Q: The target is an N-acetyltransferase from Comamonadaceae, an enzyme of the kind that moves acetyl groups onto amines; the sequence may be only one domain of it. The starting binder is a nanobody of 124 residues. Both chains are numbered sequentially.
Target sequence: MREQLRMKRPSYWEMAIWHKNTLCGLVLGKPSQKRTRLYIEGIEGNPAQHPLKGKIIAIALIASEMYADSIGCDQVWLVEPDPLLLDTYKRAGYNLVLPNKLLKRVFRLKSFATKEL
Starting binder: QVQLQESGGGLVQAGGSLRLSCAASEHLSSDYIVGWFRQAPGKEREFVAAIKLSGGTTYYADSVKGRFTISRDNAKRTQYLQMSSLKPEDTAVYYCAAALSDLVVTDSDDYFYWGQGTQVTVSS
Which part of the target does the binder face?

A: Two of the target's loop-and-strand stretches: one from Leu28 to Glu41, the other around Val79, Glu80 and Leu98 to Leu102. The surface is rich in positive charge (Lys30, Lys34, Arg35, Arg37, Lys101), with greasy patches at Tyr39, Val79, Leu98 and Leu102. The binder reaches it mostly through CDR3, helped by Asp31 and Tyr32 in CDR1. Everything here about structure and binding is inferred by computation; none of it has been observed in an experiment.

Q: The first mutant carries D107S and F112E, both in CDR3. Is it true, as my colleague thinks, that it binds more poorly than the starting design?

A: Yes, your colleague is right: binding is predicted to be far weaker, and the starting design remains the incumbent. There, Asp107 forms a salt bridge with the target's Lys34, while Phe112 packs on Tyr39 and Val79 and its backbone hydrogen-bonds to Lys30. The mutant has no reliable modelled pose, so its new contacts are unknown. Probably a charged Glu112 suits that greasy patch badly, though the loss of Asp107 may also count.

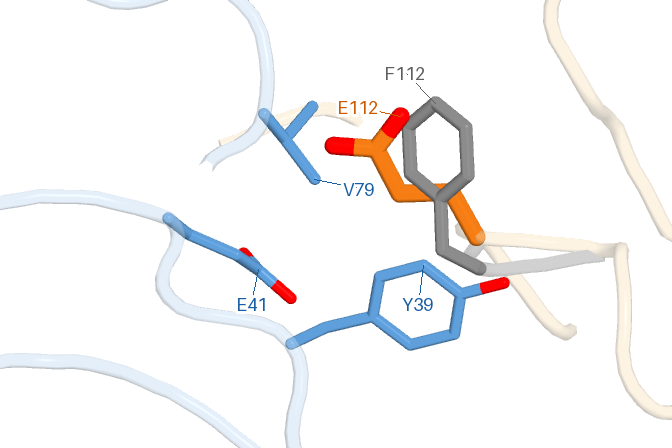
The F112E replacement (orange) over the original side chain (gray), laid onto the earlier pose near target residues Tyr39, Glu41 and Val79 (blue). Throughout, dashed lines are the polar contacts of just the one model drawn; only those that persist from model to model count as bonds in the text.

Q: Next, D107S with D109E, again in CDR3. Is predicted binding diminished?

A: Yes, greatly diminished, so the incumbent stands. Asp109 is the busiest residue in the interface: its side chain hydrogen-bonds to Ser32, Thr36 and the backbone of Gln33, Lys34 and Thr36. Glutamate keeps the charge but is longer, which may not fit so crowded a spot. No dependable pose emerges, and losing the Asp107 bridge to Lys34 could contribute.

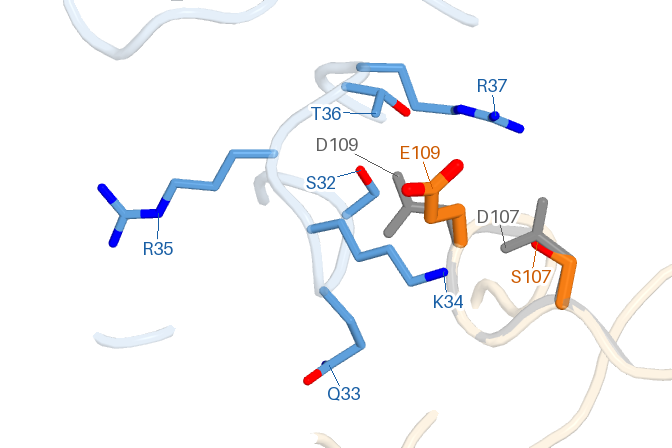
D109E and D107S laid onto the earlier pose, with target residues Ser32 to Arg37.

Q: What of S108H, D109Y and Y113F together, all in CDR3? Is this mutant a poorer binder than the incumbent?

A: Yes, a much poorer binder by prediction, and it is dropped. In the incumbent, Ser108 packs on Gln33, Asp109 holds its hydrogen-bond network, and Tyr113 makes only slight contact with Lys30 and Glu41. A bulky tyrosine at 109 cannot reproduce aspartate's charge, a likely reason for the loss. The model settles on no clear pose, so the three effects cannot be separated.

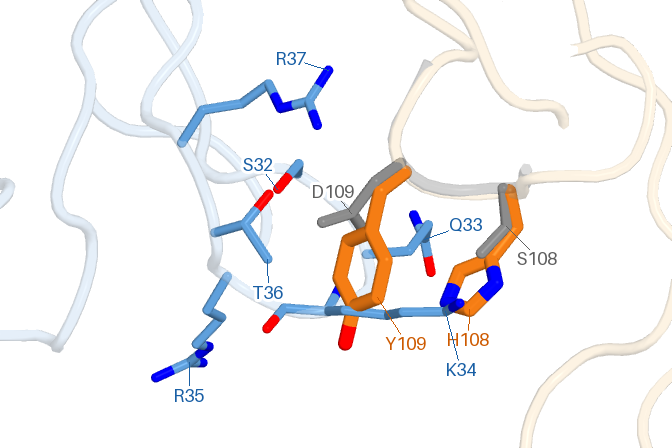
D109Y and S108H laid onto the earlier pose, with target residues Ser32 to Arg37.

Q: Tag the mutant with D110E and Y111K, two CDR3 neighbours: better, worse or tie?

A: Worse, and by a wide predicted margin; the incumbent is unchanged. Asp110 forms a salt bridge with Arg37, and Tyr111 only grazes Tyr39. Lys111 adds positive charge beside an already positive surface, which may repel, while Glu110 keeps its charge but changes length. Without a trustworthy pose, neither replacement can be singled out.

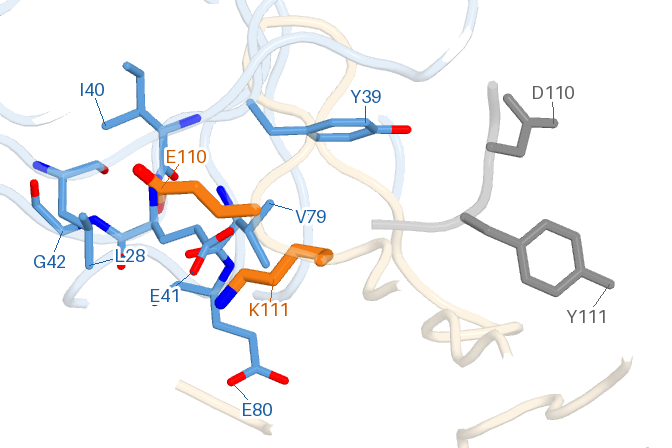
D110E and Y111K laid onto the earlier pose, with target residues Leu28, Tyr39 to Gly42, Val79 and Glu80.

Q: Now V104L and S108D, both in CDR3. My colleague expects weaker binding than the incumbent's. Is that so?

A: Yes, your colleague is right, and the predicted drop is large, so neither replacement is kept. Val104 has no steady contact with the target, and Ser108 packs on Gln33. An aspartate facing Lys34 looks reasonable on charge grounds, so the contacts do not explain this result. The mutant's pose is also unclear.

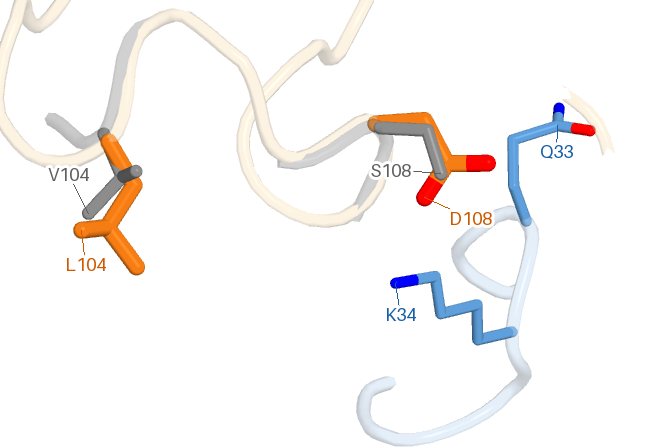
S108D and V104L laid onto the earlier pose, with target residues Gln33 and Lys34.

Q: S108D returns, this time with I33T in CDR1. Is binding diminished?

A: No, it is predicted to be essentially undiminished, but with no gain the incumbent stays. Residue 33 lacks steady target contact before and after. Asp108 gives up packing on Gln33 for a salt bridge with Lys34, and Asp109 no longer packs on Ser32. Asp107 already bridges Lys34, so a second negative charge may add little. Since S108D is tolerated here, V104L becomes the likelier culprit in the previous mutant.

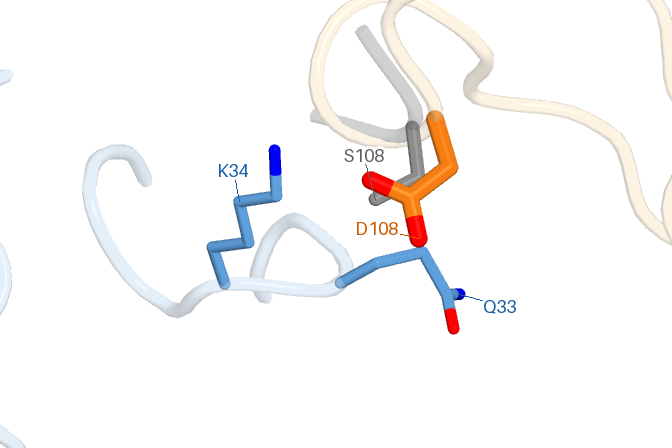
The S108D replacement beside target residues Gln33 and Lys34.

Q: Is the mutant with D31W in CDR1 and D110Q in CDR3 a poorer binder than the incumbent?

A: Yes, far poorer by prediction, and it is set aside. Both original residues are acids paired with bases: Asp31 with Lys101, Asp110 with Arg37. The pair of replacements removes both negative charges, which plausibly costs binding on so positive a surface. No convincing pose shows what Trp31 or Gln110 would do instead.

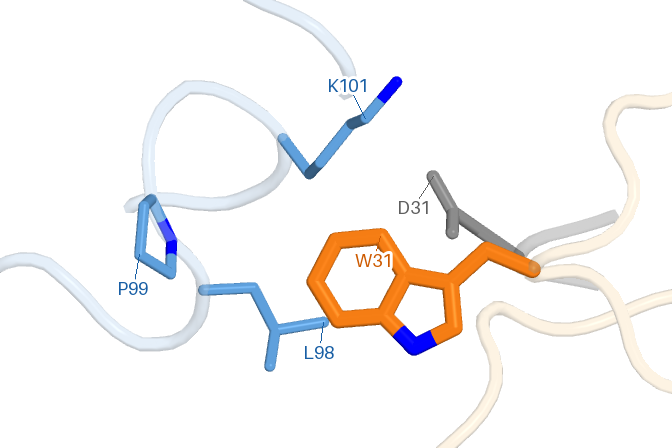
D31W laid onto the earlier pose, with target residues Leu98, Pro99 and Lys101.

Q: Tag this one too: D31Y in CDR1, with D102Y and D109Q in CDR3.

A: Worse, again by a large predicted margin, leaving the incumbent in place. Asp31 bridges Lys101, Asp102 packs on Leu98, and Asp109 anchors the Ser32 to Thr36 loop. Three negative charges vanish at once, a probable handicap here. Gln109 can still hydrogen-bond but is longer than aspartate; with no firm pose, its share of the loss is unknown.

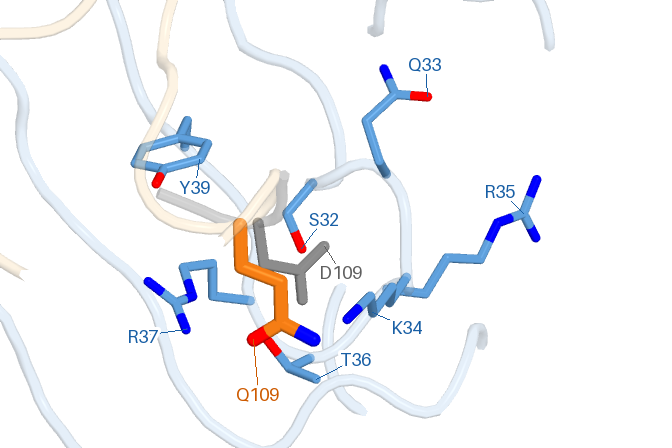
D109Q laid onto the earlier pose, with target residues Ser32 to Arg37 and Tyr39.

Q: Then S108D with D109N, side by side in CDR3. Is my colleague right that this mutant binds more poorly than the incumbent?

A: No, it is predicted to bind more strongly, and it becomes the new incumbent. Asp108 keeps the packing on Gln33 and adds a salt bridge with Lys34. Asn109 still hydrogen-bonds to Ser32, Thr36 and the backbone of Gln33 and Lys34, though it loses some packing. Its own backbone now bonds to Arg37 as well as Tyr39, and Tyr113 packs on Glu41. Asparagine matches aspartate in size and stays polar, which may be why the network survives. The gain belongs to the pair.

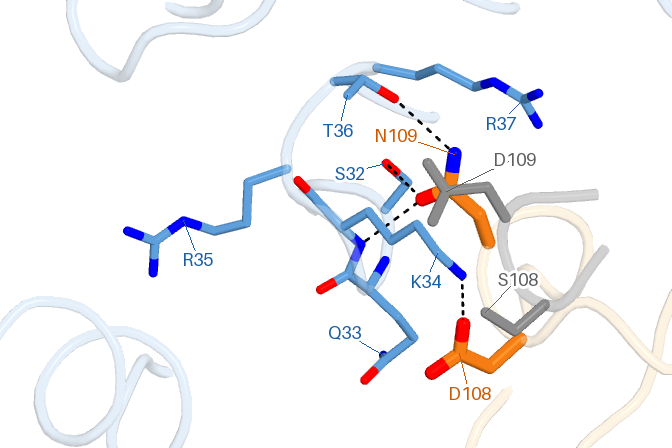
D109N and S108D beside target residues Ser32 to Arg37.

Q: On that background, D102H and D110N, both in CDR3. Is binding diminished?

A: Yes, strongly diminished by prediction, so both are discarded. Asp102 packs on Leu98, and Asp110 bridges Arg37. Histidine is bulkier and lacks aspartate's negative charge, while Asn110 gives up a charge opposite arginine; either could hurt. The pose is too uncertain to decide between them.

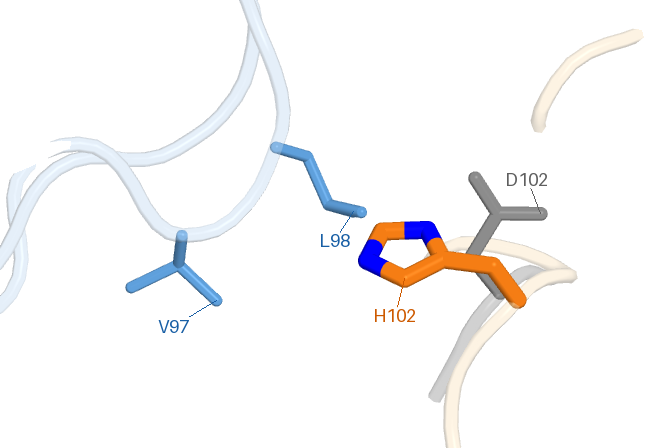
D102H laid onto the earlier pose, with target residues Val97 and Leu98.

Q: D110N again, now with F112I, also in CDR3. Is this a poorer binder than the incumbent?

A: No, it is a better binder by prediction, and it takes over as incumbent. Asn110 replaces the salt bridge to Arg37 with a hydrogen bond. Ile112 keeps its backbone bond to Lys30 and its packing on Tyr39 and Val79, but contact with Leu102 is lost, both there and from Leu103. The contact list, slightly shorter, does not explain the gain. It does show that D110N can be tolerated, which casts more suspicion on D102H in the previous mutant.

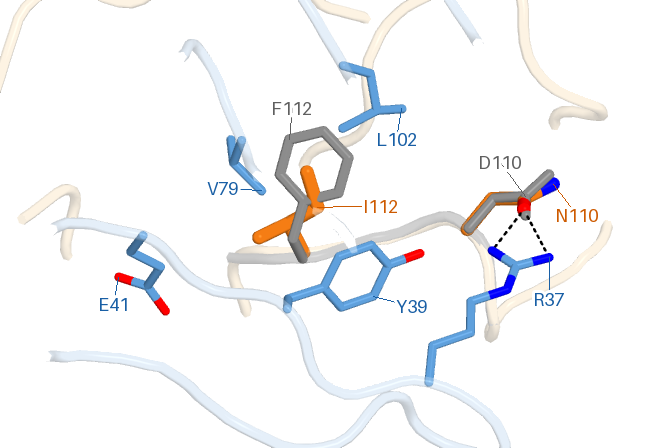
F112I and D110N beside target residues Arg37, Tyr39, Glu41, Val79 and Leu102.

Q: Tag the mutant with D107G and I112L in CDR3.

A: Worse, with a large predicted loss; the incumbent holds. Asp107 bridges Lys34, and glycine has no side chain to replace that. Ile112 packs on Tyr39 and Val79; leucine is equally greasy but differently branched, so its effect is harder to call. The missing salt bridge is one plausible cause, but no clear pose confirms it.

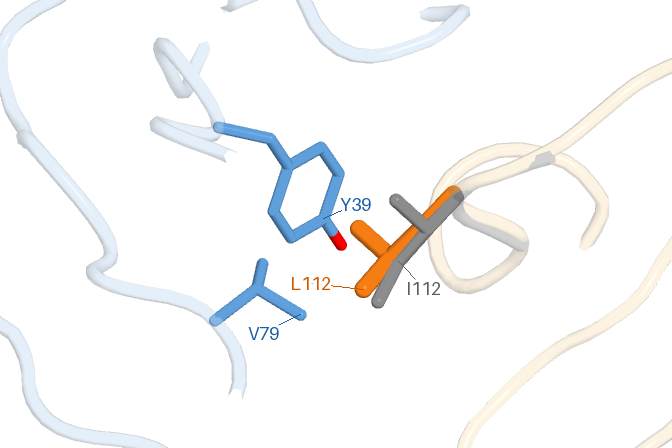
I112L laid onto the earlier pose, with target residues Tyr39 and Val79.

Q: Three at once: I33V in CDR1, with L100F and D108S in CDR3. Does my colleague rightly expect poorer binding than the incumbent's?

A: No, stronger binding is predicted, and this mutant becomes the incumbent. Phe100 keeps Leu100's packing on Leu98, Lys101 and Leu102 and adds Glu80; its larger aromatic ring may simply cover more surface. Ser108 retains Gln33 but loses the bridge to Lys34, which Asp107 still makes. Val33 has no steady target contact, and Tyr32 stops packing on Glu80. The three replacements share the credit.

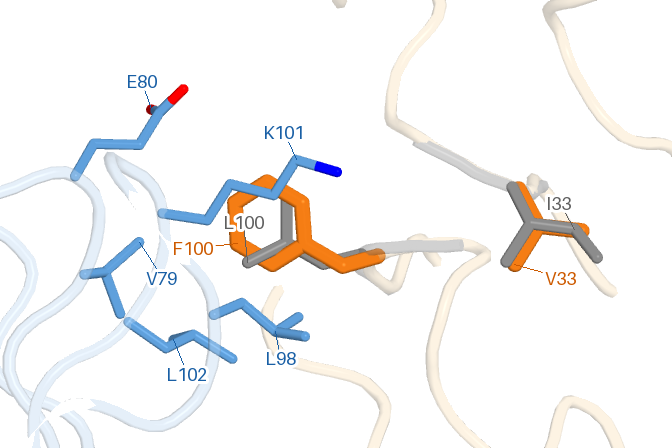
L100F and I33V beside target residues Val79, Glu80, Leu98, Lys101 and Leu102.

Q: D31E in CDR1 with Y113V in CDR3: is binding diminished?

A: Yes, markedly diminished by prediction, and the incumbent remains. Asp31 both packs on and bridges Lys101, while Tyr113 packs on Glu41. Glutamate preserves the charge, so its extra length, or valine's missing aromatic ring, may be at fault. No reliable pose tells them apart.

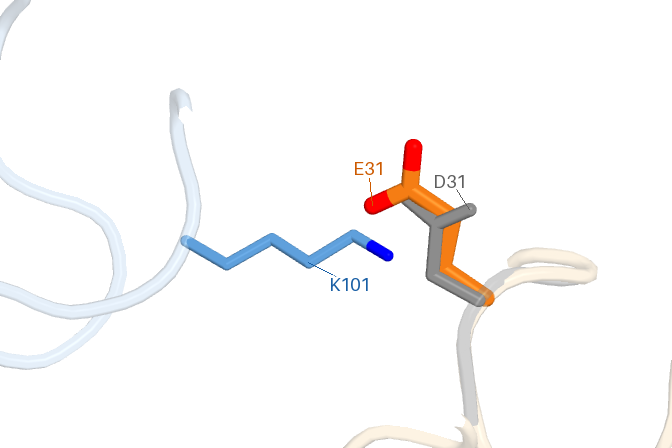
D31E laid onto the earlier pose, with target residue Lys101.

Q: Is the mutant with Y111F and Y113M, both in CDR3, a poorer binder than the incumbent?

A: Yes, much poorer by prediction, so it goes no further. Tyr111 merely brushes Tyr39, and Tyr113 packs on Glu41. Both replacements remove a hydroxyl, and methionine also removes a ring; lost polarity is a possible reason, but such modest contacts hardly account for so large a drop. The pose is unresolved.

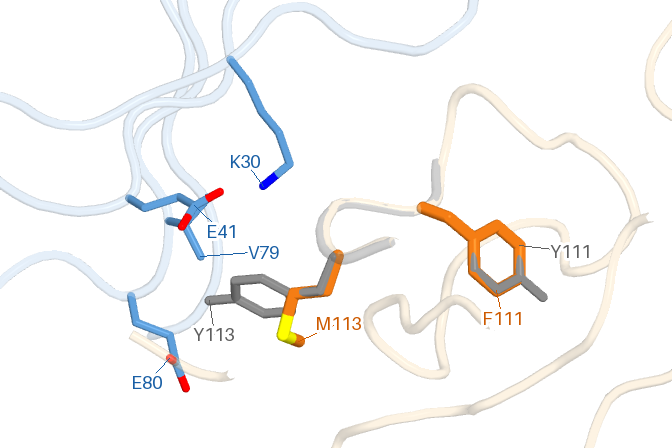
Y113M and Y111F laid onto the earlier pose, with target residues Lys30, Glu41, Val79 and Glu80.

Q: Tag the mutant that combines F100L, N109D and I112F in CDR3.

A: Worse, by a large predicted margin, and the incumbent is kept. This time there is a usable pose, and it shifts. Leu100 touches only Leu102, whereas Phe100 also covers Glu80, Leu98 and Lys101. Asp109 keeps its network, and Phe112 even gains packing on Lys30 and Glu41. Elsewhere, Asp31 loses packing on Lys101, Asp102 its salt bridge there, and Leu103 its hold on Leu98. The smaller side chain at 100 may loosen this side, but three replacements changed together.

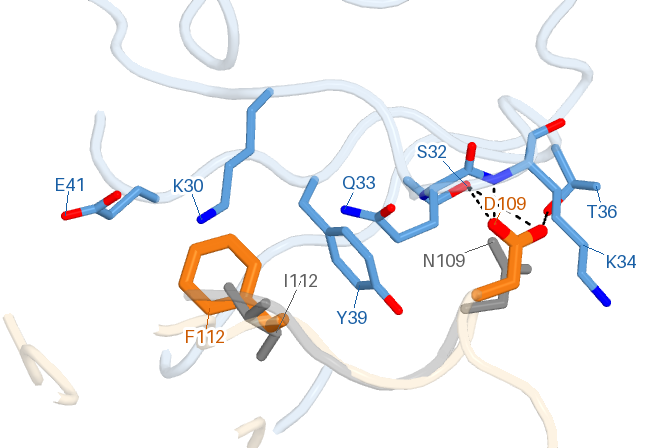
N109D and I112F beside target residues Lys30, Ser32 to Lys34, Thr36, Tyr39 and Glu41.

Q: N110F and Y113W, both in CDR3: does this mutant bind more poorly than the incumbent, as my colleague believes?

A: Yes, your colleague is right, and the predicted loss is large; neither is carried forward. Asn110 hydrogen-bonds to Arg37, which phenylalanine's side chain cannot do, a likely cost. Tyr113 packs on Glu41, and tryptophan, though aromatic, is larger. With no settled pose, the blame stays shared.

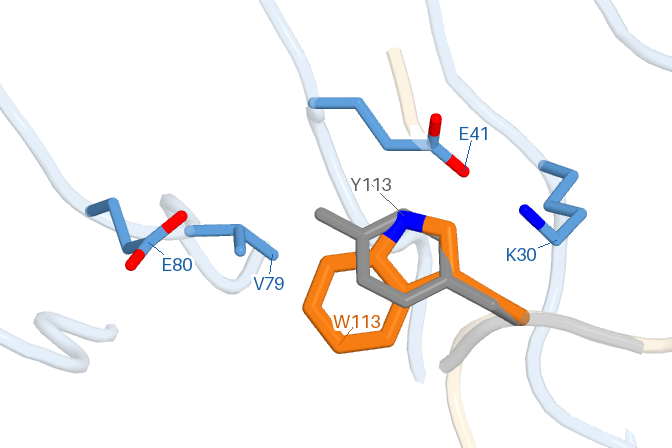
Y113W laid onto the earlier pose, with target residues Lys30, Glu41, Val79 and Glu80.

Q: And Y113W with D31N in CDR1: is binding diminished?

A: Yes, severely diminished by prediction, so the incumbent stands. Asn31 is close to aspartate in size but uncharged, so it cannot keep the salt bridge with Lys101, a probable weakness. Trp113 again replaces the tyrosine on Glu41, and again no dependable pose separates the two.

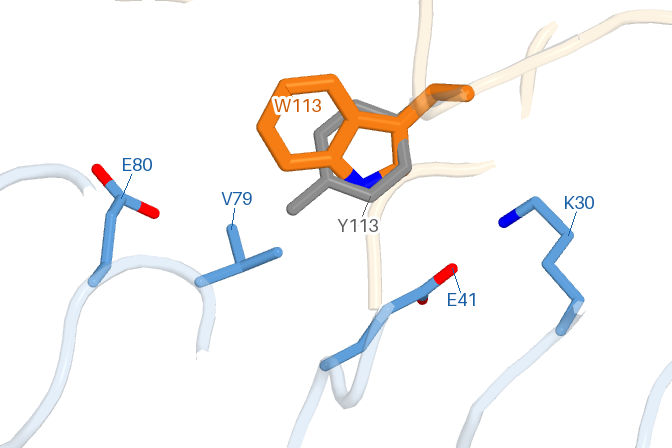
Y113W laid onto the earlier pose, here from the mutant that also carries D31N, with target residues Lys30, Glu41, Val79 and Glu80.

Q: Which design is the overall best?

A: The current incumbent, which differs from the start by I33V, L100F, D109N, D110N and F112I, and is predicted to bind far more strongly.
Final binder: QVQLQESGGGLVQAGGSLRLSCAASEHLSSDYVVGWFRQAPGKEREFVAAIKLSGGTTYYADSVKGRFTISRDNAKRTQYLQMSSLKPEDTAVYYCAAAFSDLVVTDSNNYIYWGQGTQVTVSS

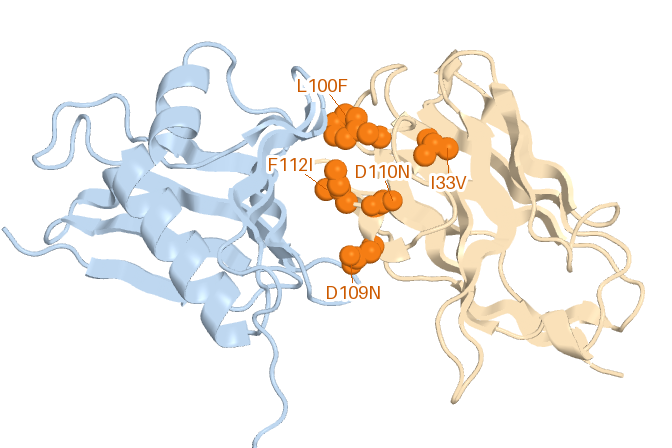
The whole final complex, with the target pale blue, the binder pale orange and the changed side chains as orange spheres.

Q: What, then, does this target want from a binder?

A: The predictions favor acids facing its lysines: Asp31 at Lys101 and Asp107 at Lys34. Every mutant that changes either one fares far worse, though always with a companion replacement. Asp102, beside Leu98 and Lys101, follows the same pattern.

Position 109 needs a short polar side chain to hold the Ser32 to Thr36 loop. Asparagine and aspartate both keep that network, while mutants with glutamate, glutamine or tyrosine fail. At 110, asparagine can serve opposite Arg37, whereas mutants with glutamate, glutamine or phenylalanine do badly.

Greasy side chains suit the two patches: phenylalanine at 100, over Leu98 and Leu102, and isoleucine at 112, against Tyr39 and Val79. Phenylalanine at 112 also works in the starting design; glutamate there looks unwise, and leucine is doubtful. Tyr113 is best left alone, since every mutant that alters it loses heavily, even if its contacts don't show why. Positions 33 and 108 look more forgiving: threonine or valine at 33, and serine or aspartate at 108, all appear in mutants that hold or gain.

Most replacements came in company, so these are leanings, not isolated effects.